Student: The target is an mRNA interferase from Actinomycetes, possibly one domain of it, and the binder is a nanobody. Both are numbered sequentially along the chain shown, so these aren't standard antibody numbers.
Target sequence: MGVGRVDMTPRPITGEIWWAQPDSTVGREQFGRRPVLIVSNEQYHQVVTTLVITVPLTTTDRGWSNHVRVCPEGLGRASFAMTEQVRTISRQRLVERIGRVDSQTMAEVRMWISDWIR
Starting nanobody: DVQLVESGGGLVQPGGSLRLSCAYSGSISGIAMMDWYRQAPGKERELVAGINLWDSNHADSTNYADSVKGRFTISRDSAKNTVYLQMNSLKPEDTAVYYCNAEVWIGREEYNYWGQGTQVTVSS

Computed backbone of the complex, before any changes:
Amino acid sequence: MGVGRVDMTPRPITGEIWWAQPDSTVGREQFGRRPVLIVSNEQYHQVVTTLVITVPLTTTDRGWSNHVRVCPEGLGRASFAMTEQVRTISRQRLVERIGRVDSQTMAEVRMWISDWIR
Amino acid sequence: DVQLVESGGGLVQPGGSLRLSCAYSGSISGIAMMDWYRQAPGKERELVAGINLWDSNHADSTNYADSVKGRFTISRDSAKNTVYLQMNSLKPEDTAVYYCNAEVWIGREEYNYWGQGTQVTVSS
């Protein structure tokens, strides 16, 4: 007999890095997690309570300027935010907060995202 | 562990086409990205194309090196556990050994798994 699960929506803050699970996770939720950078701002988070805008991270240096280097406290490795892969995901896919990036890094990430949509 | 096997390389004339295949097996549920790299003689290995396998509800998120955009297409067939690289309008500078790579996050570490490569030769 299981205890009822607490159904709490995660409360991400812009600039945080989180472990996130895949969008289709039937029976496989512990595998396939990847780190994502939260790029949606706090006004978004207050209005759009079930979603978050993210950029996935990789440790592979592809040498492209739109893959912004992230110097994360809490991740332990140099990583790169793949800004061309920005996407909106359900907050329920967020599993565990890893750390945060600094404001200069966020500005660079947001500049690239803005360049993609203008 | 993830195992990758490339196939489909060969000799082709400039302007020709080839389709490379990368069959993946093993602990495949954790694959986040699949990439094609290439390495020409005397050059550093370079990324050619990548595809995001992590997010099945979106159109495939793909990226390409500038040198291959418009000519190469990366795709997947999840039923066959295979990623493809369709190479059109091939040029002599596309001559290289092509490698498949899988990026897999396990715990807090990202691991890269590599195939042994397949030779593509474009000669006039």
What does the binding site look like?

Tutor: mRNA interferases are toxins that cut messenger RNA. The site on this one is rich in positive charge, with R33, R34, R62, R77, R87 and R93 spread across it. Between them lie the aromatic rings of W19, F31 and W64, a polar strand edge at T58, T59 and T60, and a few acids, including D23, E84 and E96. The starting nanobody meets the arginines with acids of its own: D35 and E103 pair with R62, D55 with R87 and R93, and E109 with R77. Its W54 and W105 cover the surface around R34, and its E110 hydrogen-bonds to T58 and T59. Every structure and every binding outcome we discuss is computed; none has been measured.

Student: Start with N52S, in CDR2. How does that mutant do?

Tutor: It is expected to be a stronger binder than the starting design, so S52 is carried forward. N52 hydrogen-bonds to the target's Q85, while the smaller S52 only grazes Q85 and R34. The gains are elsewhere: the binder's D55 now hydrogen-bonds to the backbone of D23, and its E103 adds a salt bridge with R34. Perhaps the smaller side chain lets its neighbours settle closer, but the contacts don't prove that.

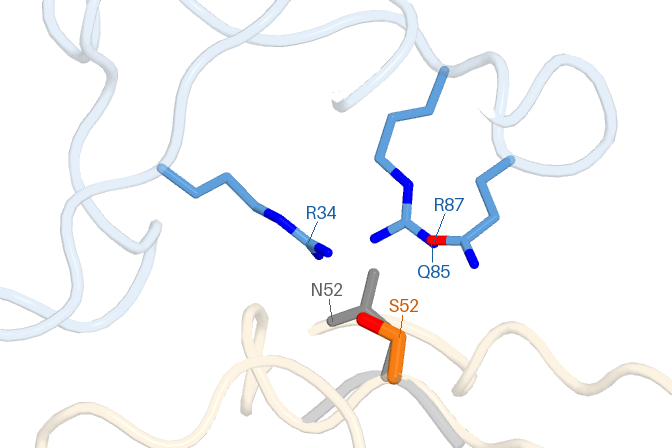
Close-up of N52S, with the old side chain in gray, the new one in orange, and the target's R34, Q85 and R87 in blue. The close-ups each come from a single predicted structure, whose polar contacts are dashed; the discussion ignores those that don't recur across predictions.

Student: Next, three mutations together: D35G in CDR1, N57D in CDR2 and R108Y in CDR3.

Tutor: This mutant scores far below the working design, which stays as it was. Beforehand, D35 holds a salt bridge with R62, N57 sits lightly against D23, and R108 lies against W19. The triple mutant has no reliable predicted pose, so there are no new contacts to compare. Glycine cannot replace the charge of D35, which probably hurts, but the three mutations can't be separated here.

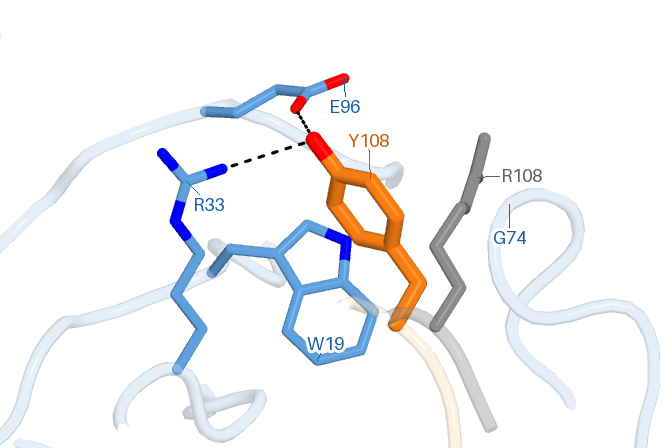
Close-up of R108Y, with the target's W19, R33, G74 and E96.

Student: What about G30D, in CDR1?

Tutor: It is predicted to leave binding about unchanged, and the working design keeps G30. The glycine only brushes G32 of the target, whereas D30 hydrogen-bonds to that residue's backbone. Around it, S52 picks up a hydrogen bond to Q85, but W54 loses its own bond to the backbone of G32, and D55 loses its contacts with D23. The gains and losses seem to offset each other.

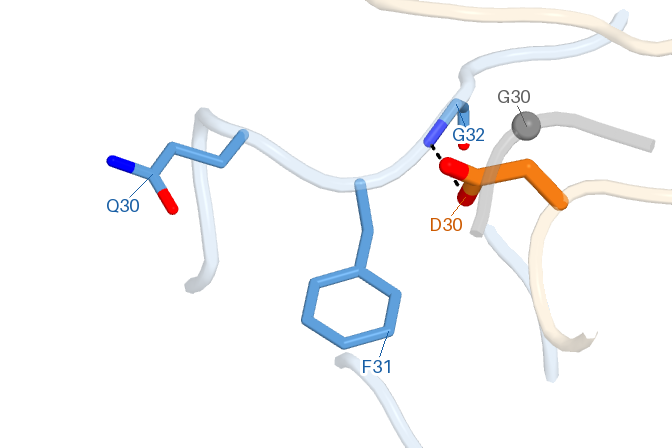
Close-up of G30D, with the target's Q30, F31 and G32.

Student: Now D55A, in CDR2, on its own.

Tutor: This mutation is predicted to diminish binding by a large margin, so D55 stays. In the working design D55 bridges to both R87 and R93 and hydrogen-bonds to the backbone of D23, even though D23's own negative charge is close by. A55 keeps only a nonpolar contact with R87. The likely reason is plain: alanine has no charge to offer two arginines.

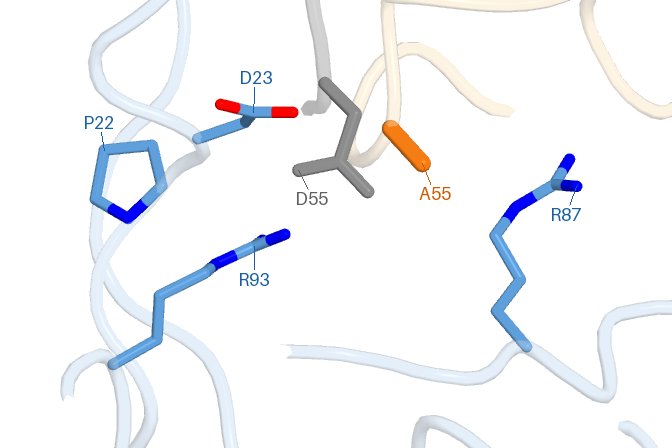
Close-up of D55A, with the target's P22, D23, R87 and R93.

Student: Another triple: W54E in CDR2, with R108M and E110N in CDR3.

Tutor: The mutant is expected to be a much weaker binder, and none of the three is kept. W54 starts out covering A20, Q21, P22, R34, V36 and R93, R108 lies against W19, and E110 hydrogen-bonds along T58, T59 and T60. Once again the model gives no pose to trust, so the loss can't be traced to particular contacts or pinned on one mutation.

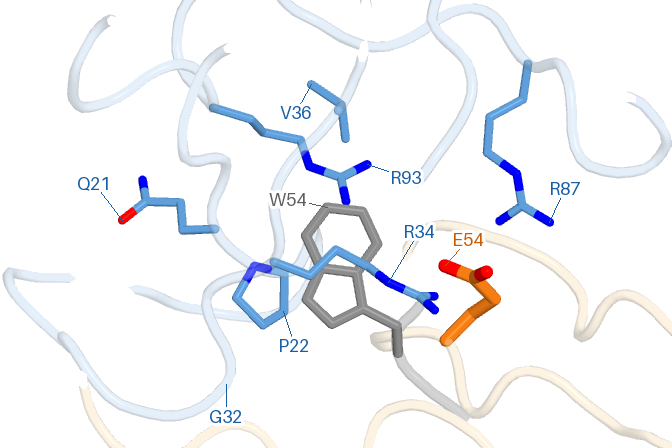
Close-up of W54E, with the mutant laid onto the earlier design's pose and the target's Q21, P22, G32, R34, V36, R87 and R93 drawn.

Student: Then I28S in CDR1, H58Y in CDR2 and R108E in CDR3, all at once.

Tutor: Together they are predicted to boost binding, and all three join the working design. Position 28 has no steady contact before or after. H58 has none either, but Y58 lies against R87, and a tyrosine ring generally sits well against an arginine. E108 still rests on W19, as R108 did, though it now has the like charge of E96 nearby. S52 also regains its hydrogen bond to Q85. Y58 has the clearest new contact, but no mutant isolates it, so the credit stays shared.

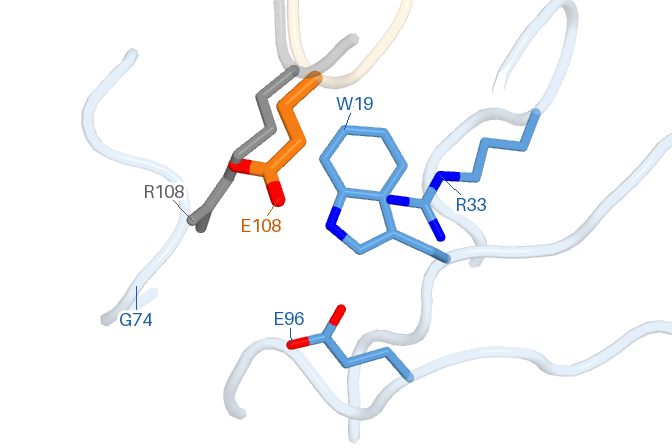
Close-up of R108E, with the target's W19, R33, G74 and E96.

Student: D35T comes next, a single mutation in CDR1.

Tutor: It scores far below the working design, so D35 remains. The salt bridge from D35 to R62 becomes a hydrogen bond from T35 to the same arginine. E103 also loses its bridge to R34, and E110 its hydrogen bond to T60. Threonine is polar but uncharged, which probably makes it a poor substitute for an acid facing R62.

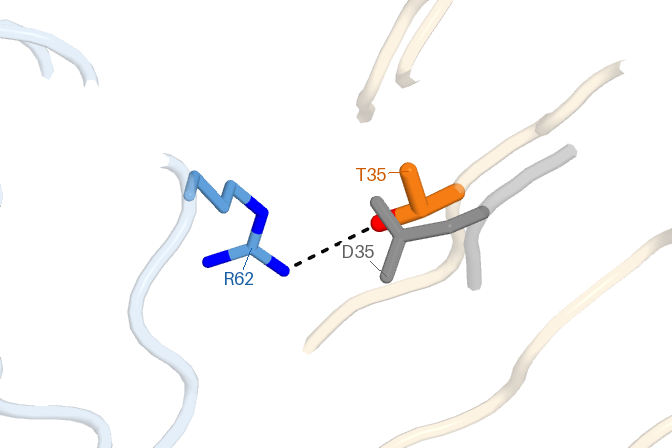
Close-up of D35T, with the target's R62.

Student: What if position 35 becomes proline, in S29D/D35P/E110Y?

Tutor: That mutant, too, is expected to bind far more weakly, and nothing is carried forward. S29 only skims R28, F31 and G32, while D35 and E110 hold the R62 bridge and the threonine hydrogen bonds. No dependable pose comes out for the mutant. Proline can't make the salt bridge, and D35T has shown that losing it is costly in the predictions. What S29D and E110Y contribute remains unknown.

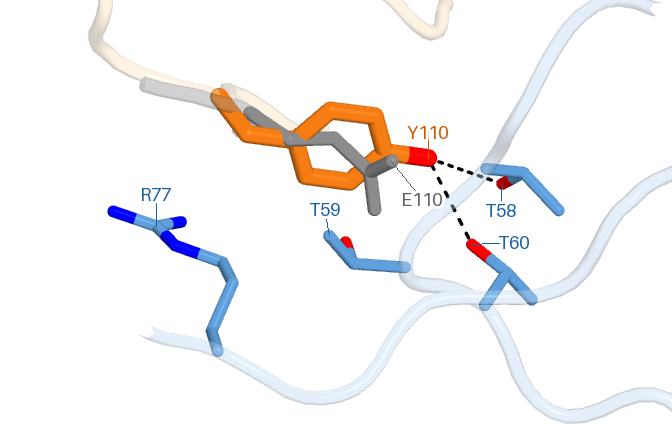
Close-up of E110Y, with the target's T58, T59, T60 and R77.

Student: Back to position 30 in CDR1, this time with G30M.

Tutor: This mutant scores level with the working design, so G30 stays. M30 spreads over Q30, F31 and G32 of the target, where the glycine has only slight contact. E108 also gains a salt bridge with R33. In exchange, W54 gives up its hydrogen bond to the backbone of G32 and its contacts with V36 and R93. The extra surface seems to be paid for next door.

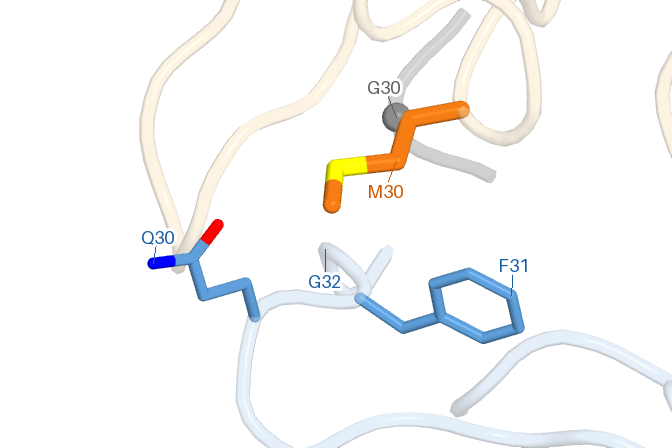
Close-up of G30M, with the target's Q30, F31 and G32.

Student: And W54Q in CDR2, without any other mutation?

Tutor: Binding is predicted to stay about the same, and W54 is retained. That is surprising, because the tryptophan's broad contact with A20, Q21, P22, R34, V36 and R93 disappears. Q54 hydrogen-bonds to Q85 and R87 instead, and E108 bridges to R33, while D55 loses its contacts with D23. Polar contacts may be making up for the lost surface, but the contact list alone wouldn't have foretold a tie.

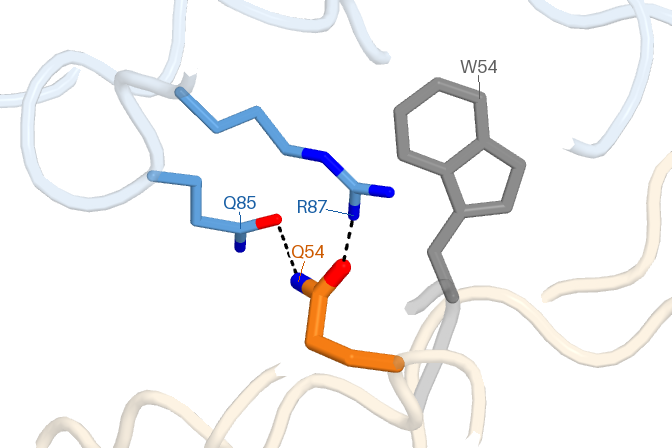
Close-up of W54Q, with the old binder laid onto the new pose and the target's Q85 and R87 drawn.

Student: Next is S27D, early in CDR1.

Tutor: No real change is expected, and S27 stays. The serine has no steady contact with the target, and D27 only skims F31. The binder's G107 gains a backbone hydrogen bond with Q30, but that doesn't shift the outcome. The new charge probably sits too far from any arginine to matter.

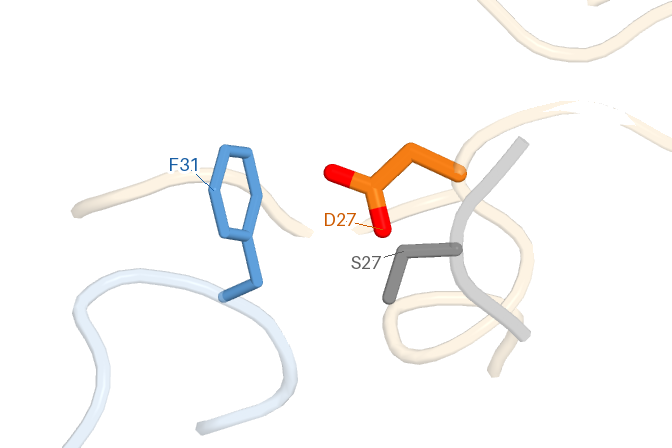
Close-up of S27D, with the target's F31.

Student: E108D in CDR3 keeps the charge and shortens the side chain. What happens?

Tutor: The mutant is expected to be a weaker binder, so E108 stays. D108 still rests on W19 and even gains a salt bridge with R33. Meanwhile M33 loses its contact with R62, E103 its bridge to R34, and E110 its hydrogen bond to T60. Those losses may outweigh the new bridge, though why a shorter acid would cause them isn't clear from the contacts.

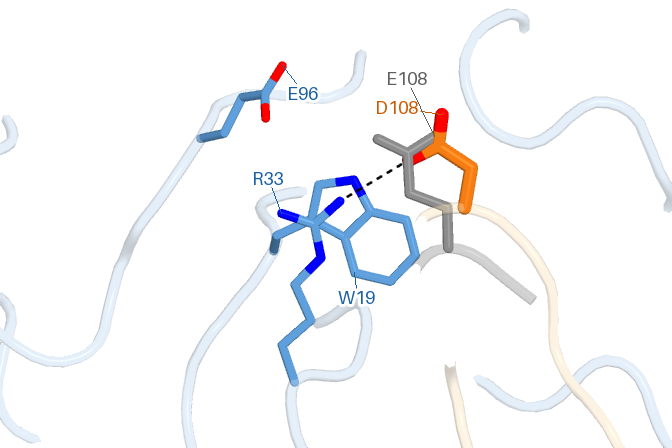
Close-up of E108D, with the target's W19, R33 and E96.

Student: Now N112H, at the far end of CDR3.

Tutor: This one scores above the working design, and H112 is carried forward. N112 only grazes T60, whereas H112 both rests against T60 and hydrogen-bonds to it. Elsewhere, N63 gains a hydrogen bond to N66, and S52 and D35 sit more closely against Q85 and R62. Histidine is larger than asparagine and still polar, which plausibly suits a threonine at the edge of the site.

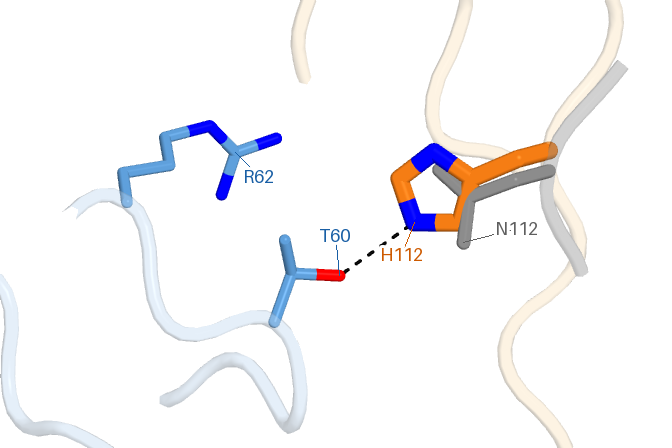
Close-up of N112H, with the target's T60 and R62.

Student: Position 30 again, with G30I.

Tutor: It is predicted to bind about as well as the working design, which keeps G30. I30 reaches P22, a sensible nonpolar pairing, and E108 comes to lie against R33. But W54 once more loses its hydrogen bond to the backbone of G32, as it did with D30 and M30. The new contact again appears to be cancelled out.

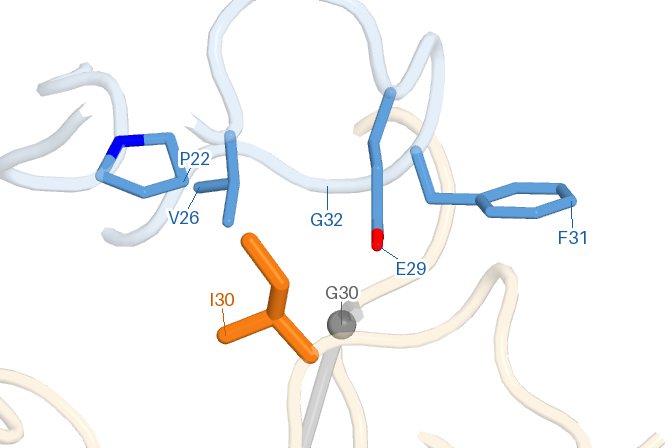
Close-up of G30I, with the target's P22, V26, E29, F31 and G32.

Student: A32S, also in CDR1?

Tutor: The mutant comes out about even, and A32 stays. A32 lies against R34, while S32 only skims it. Two hydrogen bonds go as well, from S61 to R87 and from N63 to N66. On contacts alone one might expect a loss, so they don't explain the tie.

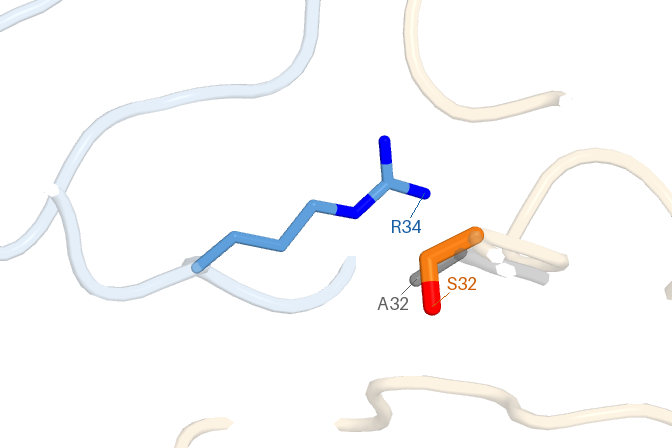
Close-up of A32S, with the target's R34.

Student: S56A, in CDR2?

Tutor: Little change is predicted here, and S56 remains. Neither side chain has a steady contact with the target in these models. The surroundings shift: W105 gains contact with R33, while E109 loses its salt bridge with R77 and W54 its hydrogen bond to the backbone of G32. None of that moves the overall result noticeably.

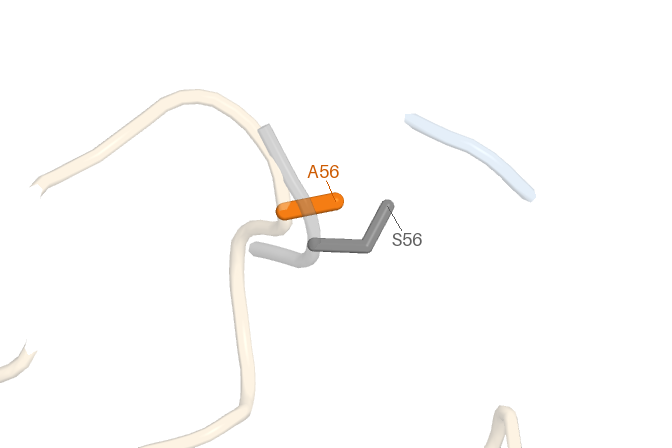
Close-up of S56A, with no target residue close enough to be drawn.

Student: And A59K, also in CDR2?

Tutor: It scores on a par with the working design, so A59 stays. Alanine and lysine alike only skim R87, and no other contact changes. Lysine and arginine are both positive, so no attraction would be expected between them.

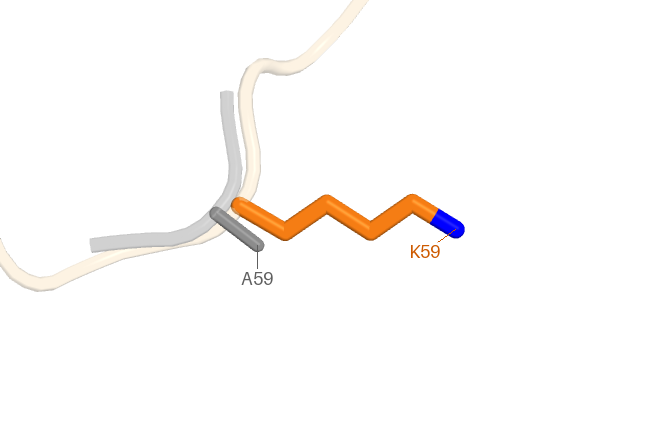
Close-up of A59K, with no target residue close enough to be drawn.

Student: That was the last mutant. Which design comes out best?

Tutor: The one carrying N52S, I28S, H58Y, R108E and N112H. It is predicted to bind far better than the starting nanobody, and its modelled interface is a confident one.
Final design: DVQLVESGGGLVQPGGSLRLSCAYSGSSSGIAMMDWYRQAPGKERELVAGISLWDSNYADSTNYADSVKGRFTISRDSAKNTVYLQMNSLKPEDTAVYYCNAEVWIGEEEYHYWGQGTQVTVSS

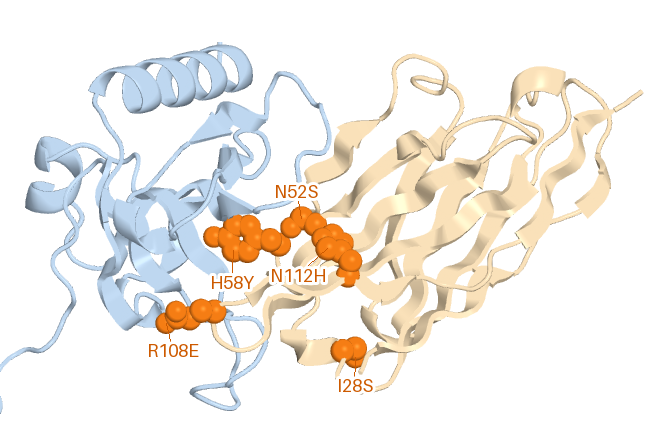
The whole final complex, with the target in pale blue, the binder in pale orange, and the side chains that differ from the start as orange spheres.

Student: So what does this target want from a binder?

Tutor: Above all, the predictions favor acids facing its arginines. D55, between R87 and R93, and D35, against R62, carry the interface: alanine at 55 and threonine at 35 each cost a great deal on their own. Avoid uncharged replacements at both. E103 and E109 also pair with arginines, but they were never mutated, so keeping them is only a cautious inference.

At 108, glutamate is favored over aspartate, so charge alone isn't enough. Its advantage over arginine is less certain, because R108E arrived with two other mutations. The same doubt covers Y58, although an aromatic ring against R87 makes sense. At 112, a larger polar side chain such as histidine suits T60, and at 52 the small serine is preferred to asparagine.

Position 54 is less strict than its many contacts suggest, since glutamine matches tryptophan. Glutamate there appeared only in a failed triple, so it remains unresolved. So does E110, whose hydrogen bonds to the threonines are still a reason to leave it alone.

Finally, don't expect much from filling space at position 30, where aspartate, methionine and isoleucine all merely tie with glycine. The single mutations tried at 27, 32, 56 and 59 make little difference either. A new contact is predicted to help only if the neighbouring ones survive it.